Q: The target is hydrogenase-1 operon protein HyaE from Rhodocyclus tenuis.

Target sequence: MSSLLHSPARRPEEHPLLQALLVRHGYPSLTPESLPDFLALPGESALFFVEDPQRFGETLDLAVILPELVAASPRPLRAGVLMPAAARALAPRYGIQRWPALVFVRGNDYLGALEGTHDWSEYLRLMPQLLAAAGTPAPVVGVPLTRLTSAAGAAS

Starting binder: SELAKKIFDLLKEAVESKDIEKSVELAEEIEEILEEAIEKSENPKKVFYEIMFEVFKRRPSAYSKSEKEKLFMSILRLLFRAMLRQFPQLSQ

A: The structures and outcomes here are computed predictions, with no binding measurements behind them.

Q: The binder's Ile75 rests against the target's Trp120. Would I75F make it bind any differently?

A: Yes, far more weakly, by prediction. No reliable pose emerges, perhaps because the ring is too bulky for this spot. The starting design remains the incumbent, the best so far and the base for the next variant.

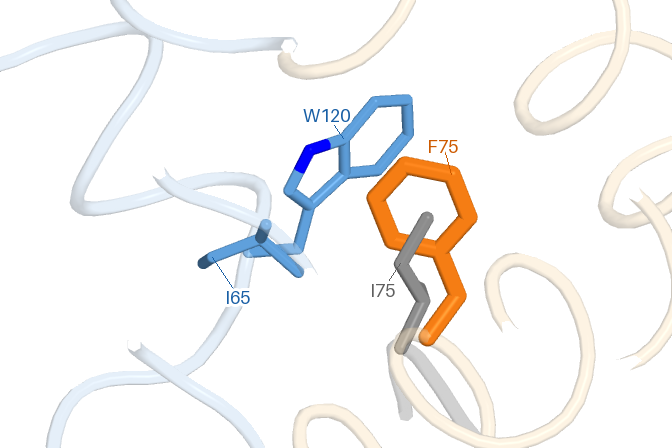
I75F overlaid on the earlier pose, with the old side chain gray, the new one orange, and target Ile65 and Trp120 blue. Throughout, dashed lines are the polar contacts of just the one model drawn; the text counts only contacts that most of the models share.

Q: How would binding shift if the same isoleucine took on I75Y?

A: It would likely weaken sharply. The binder's placement is again uncertain, which suggests that aromatic rings fit poorly here.

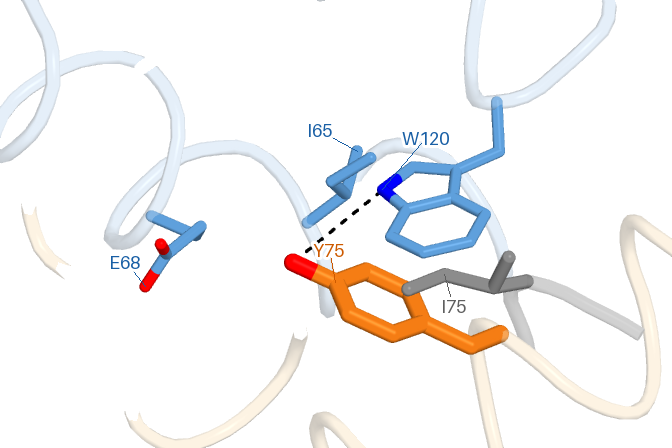
I75Y with target Ile65, Glu68 and Trp120.

Q: Binder Glu28 pairs with target Arg125, binder Arg77 and Leu78 meet target Asp61, and binder Arg85 hydrogen-bonds to the backbone of target Thr117. How do E28V, R77W, L78I and R85Y together change affinity?

A: They are predicted to lower it greatly, leaving no clear binding mode. Losing the salt bridges of Glu28 and Arg77 could contribute, but no mutation can be singled out.

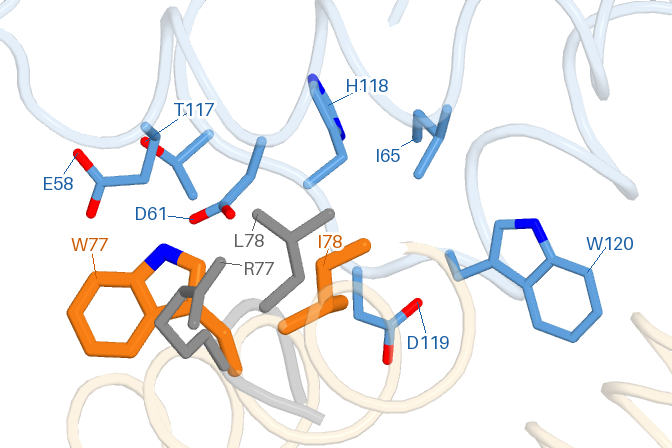
R77W and L78I overlaid on the earlier pose, with target residues including Glu58, Asp61 and Ile65.

Q: Binder Lys68 has no lasting contact with the target. Would K68R count as affinity maturation?

A: Yes, predicted affinity rises, and this variant becomes the incumbent. Arg68 forms a salt bridge with the target's Glu68, although binder Ala27 loses contact with target Ser121. Arginine's longer reach and broad charged tip probably make the pairing easier.

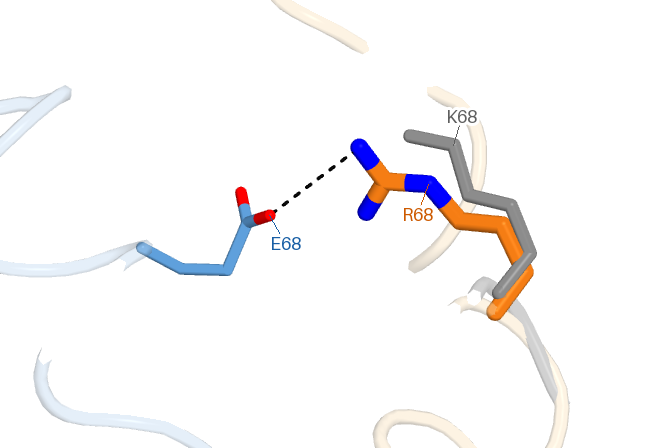
K68R with target Glu68.

Q: Binder Ser23 grazes target Trp120 and Leu124, while binder Glu31 hydrogen-bonds to target Ser121 near Asp119. Binder Ala82 touches that aspartate, and binder Arg85 lies against target Thr117 and Ala152. Is the design improved by S23N, E31G, A82I and R85E?

A: It appears not; modelled binding is much worse, with no dependable pose. Glycine may loosen the helix, and glutamate may be repelled by this acidic surface, but the effects cannot be separated.

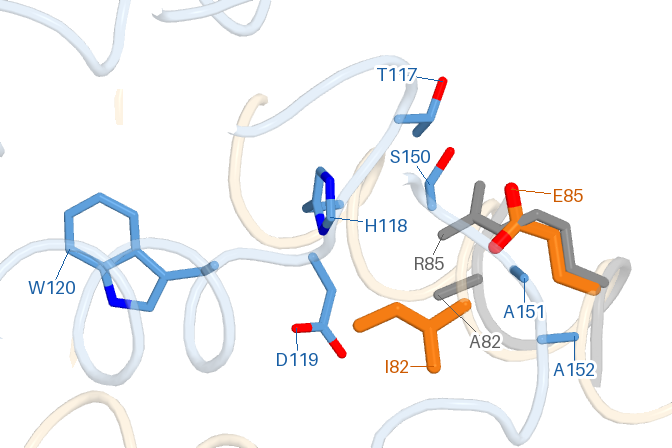
R85E and A82I overlaid on the earlier pose, with target residues including Thr117, Asp119 and Ala152.

Q: Binder Leu79 only brushes target Asp119, and binder Gln86 has no steady partner. Would changing them along with Glu31 and Arg85, as E31V, L79I, R85K and Q86N, alter binding?

A: Yes, it is expected to be far weaker, and the complex is unresolved. Three mutations look conservative, but valine cannot keep Glu31's hydrogen bond. Which change matters is unclear.

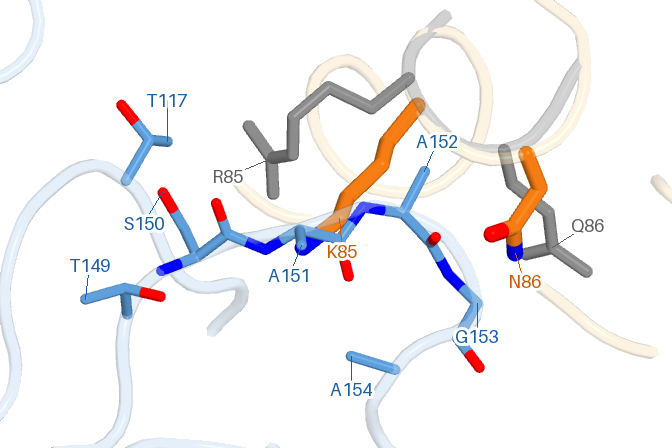
R85K and Q86N overlaid on the earlier pose, with target residues including Thr117, Ser150 and Ala152.

Q: Binder Ser74, Arg77 and Leu78 gather around target Asp61, and binder Arg81 forms a salt bridge with target Glu58. How would binding shift with S74R, R77H, L78K and R81Y?

A: It would likely fall steeply, and no convincing arrangement appears. Replacing a hydrogen-bonding serine and two paired arginines may cost more than positive charges at new positions can repay.

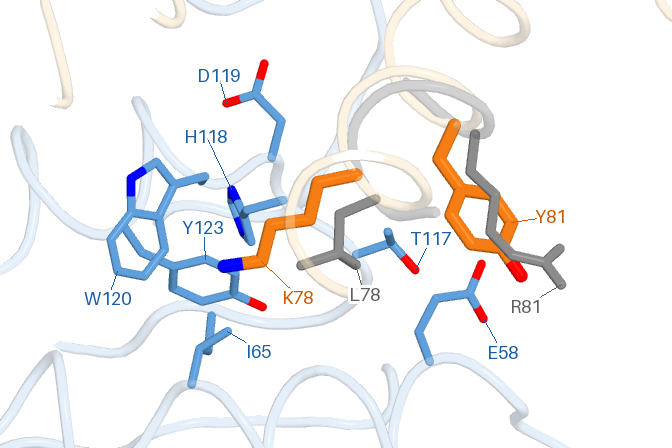
R81Y and L78K overlaid on the earlier pose, with target residues including Glu58, Ile65 and Thr117.

Q: Binder Glu31 bonds to target Ser121 but sits near the like charge of target Asp119. How does E31Y change affinity?

A: It lowers computed affinity greatly, with no trustworthy pose. Removing the negative charge is apparently not enough, and a rigid ring may suit this polar patch poorly.

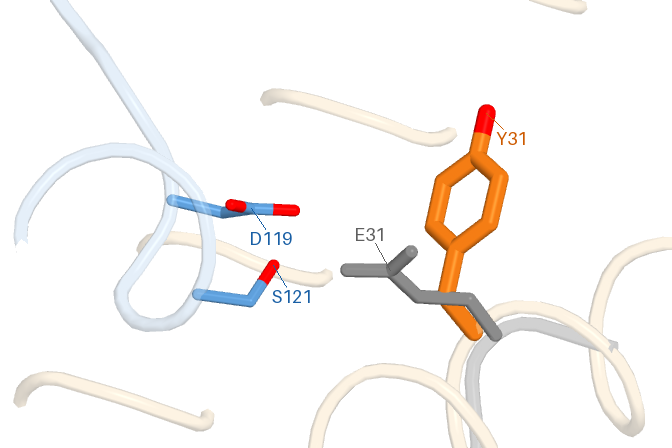
E31Y overlaid on the earlier pose, with target Asp119 and Ser121.

Q: Would E31K, at that same glutamate, mature affinity?

A: Yes, by a large predicted margin, making this the new incumbent. Lys31 lies against target Asp119 and forms salt bridges with it and Glu122, plausibly turning repulsion into attraction. Binder Ala27 regains target Ser121 and binder Leu78 reaches target Ile65 and Thr117, while binder Ile20 loses target Leu124.

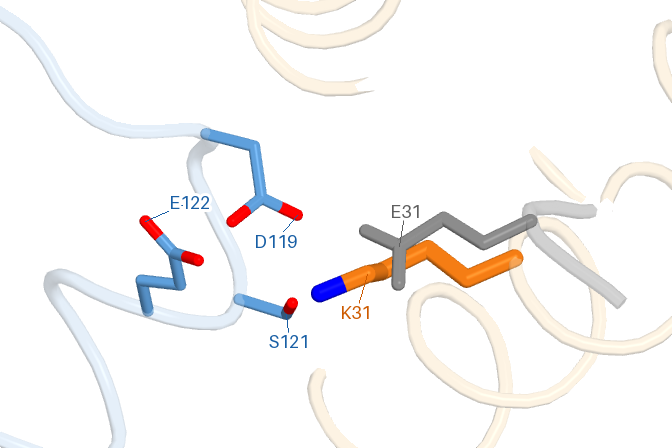
E31K with target Asp119, Ser121 and Glu122.

Q: Binder Ser74 hydrogen-bonds to target Asp61 and nestles against Val64 beside it. Is the binder improved by S74T?

A: It appears not; predicted binding worsens greatly, and the pose becomes uncertain. Threonine keeps the hydroxyl, so its extra methyl may crowd the site or strain the helix.

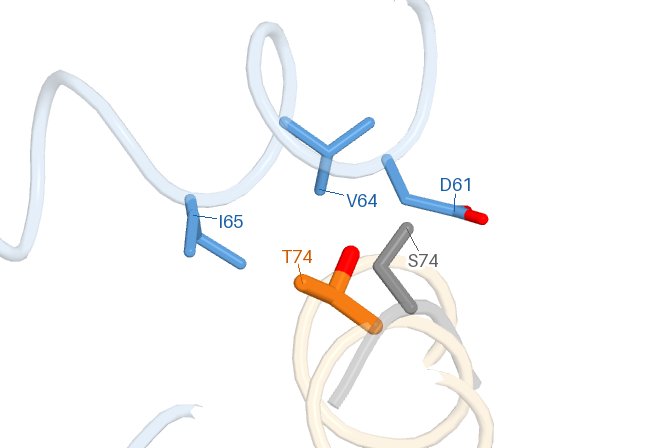
S74T overlaid on the earlier pose, with target Asp61, Val64 and Ile65.

Q: Binder Arg81 pairs with target Glu58. With R81Y alone, would the variant bind differently from the incumbent?

A: Yes, far more weakly in the prediction, which cannot place it reliably. Tyrosine has no positive charge, so the lost salt bridge is a likely cause.

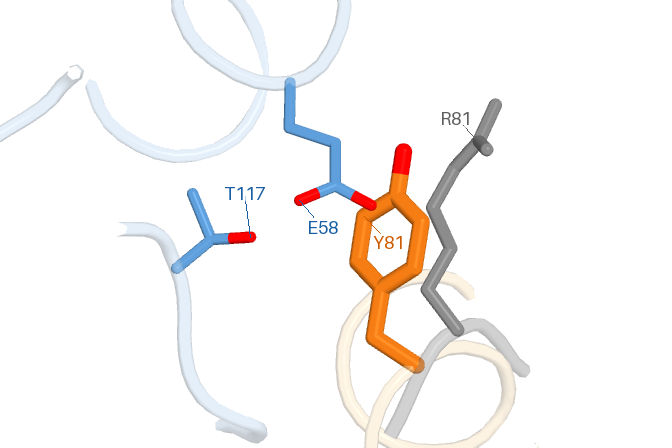
R81Y overlaid on the earlier pose, with target Glu58 and Thr117.

Q: Binder Lys31 bridges target Asp119 and Glu122. How would binding shift with K31F?

A: It would likely weaken drastically, and no firm pose results. Phenylalanine can pair with neither acid, so this site seems to prefer a flexible, positive side chain.

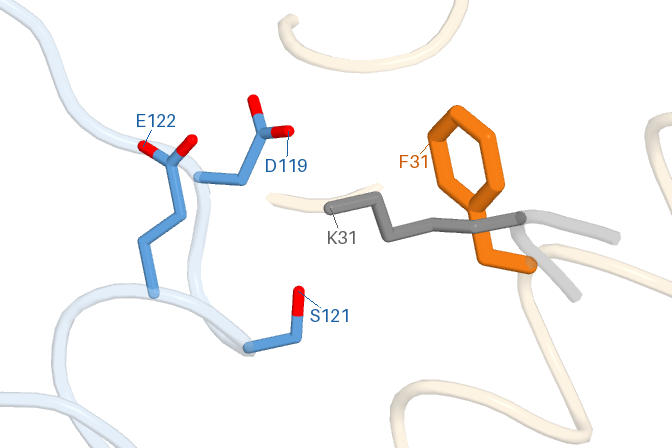
K31F with target Asp119, Ser121 and Glu122.

Q: Binder Ala27 and Ala82 touch target Ser121 and Asp119 respectively, while binder Leu10 and Ser17 make no steady target contact. How do L10K, S17T, A27S and A82S change affinity?

A: They are predicted to raise it, and all four join the incumbent. Ser82 adds a hydrogen bond to Asp119, Ser27 stays against Ser121, and Lys10 and Thr17 remain unengaged. Binder Ser23 and Lys31 gain hydrogen bonds to target Trp120 and Ser121 respectively, and binder Ile20 recovers target Leu124, though Lys31 releases target Glu122. The added hydrogen bonds may explain the gain, but no single mutation can take credit.

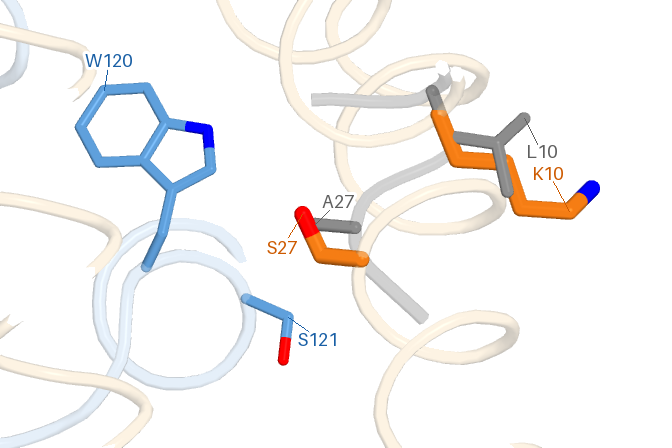
A27S and L10K with target Trp120 and Ser121.

Q: Binder Ile75 still leans on target Trp120. Would I75L be an affinity-maturing change?

A: No, computed affinity stays about flat, so the incumbent keeps isoleucine. Leucine touches target Ile65 as well as Trp120. Binder Lys31 trades its bond with target Ser121 for a salt bridge to Glu122, but nears the target's positive Arg125. Position 75 seems to tolerate an aliphatic side chain of similar size.

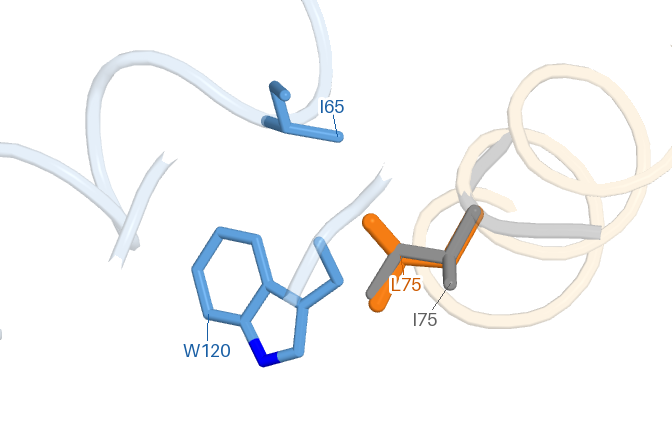
I75L with target Ile65 and Trp120.

Q: Binder Arg85 now pairs with target Glu58, bonds to the target's backbone at Thr117, and lies along its Ser150, Ala151 and Ala152. Is the binder improved by R85D?

A: It appears not; modelled binding worsens. Aspartate keeps only Ala152, while binder Leu78 loses target Thr117 and binder Ser82 loses target Asp119. A short, negative side chain probably lacks both the reach and the charge needed.

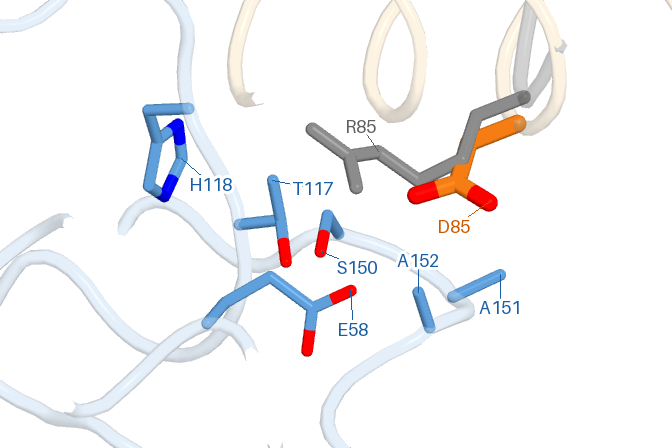
R85D with target residues including Glu58, Thr117 and Ala152.

Q: Would R85W, at the same arginine, make any difference?

A: Yes, weaker binding is expected. Tryptophan touches target Ser150 and Ala151 but makes neither the salt bridge nor the backbone bond, and binder Leu78 and Ser82 suffer the same losses. Bulk apparently cannot replace those polar links.

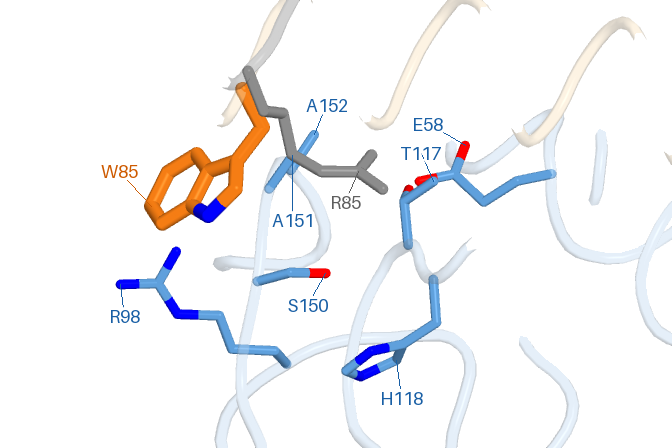
R85W with target residues including Glu58, Thr117, Ser150 and Ala151.

Q: Which design comes out best overall?

A: The one carrying L10K, S17T, A27S, E31K, K68R and A82S. It is predicted to bind far better than the start, with a confidently modelled interface.

Final binder: SELAKKIFDKLKEAVETKDIEKSVELSEEIKEILEEAIEKSENPKKVFYEIMFEVFKRRPSAYSKSEREKLFMSILRLLFRSMLRQFPQLSQ

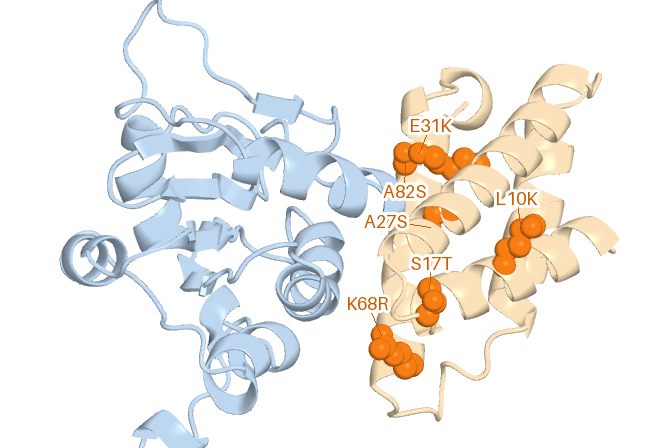
The final complex, with the target pale blue, the binder pale orange, and side chains that differ from the start as orange spheres.

Q: What does this target want from a binder?

A: The predictions favor long, positive side chains facing its acids: binder Lys31 at target Asp119, Arg68 at target Glu68, and Arg81 and Arg85 at target Glu58. Binder Arg77 and Leu78 meet target Asp61, though neither is varied alone.

They also favor isoleucine or leucine at binder position 75, against target Trp120, and a small serine at 74, bonding to target Asp61. Serine at 82 may help at target Asp119, but its contribution is not isolated. On the binder, they argue against aromatic rings at 31, 75, 81 and 85, negative charges at 31 and 85, and even an extra methyl at 74.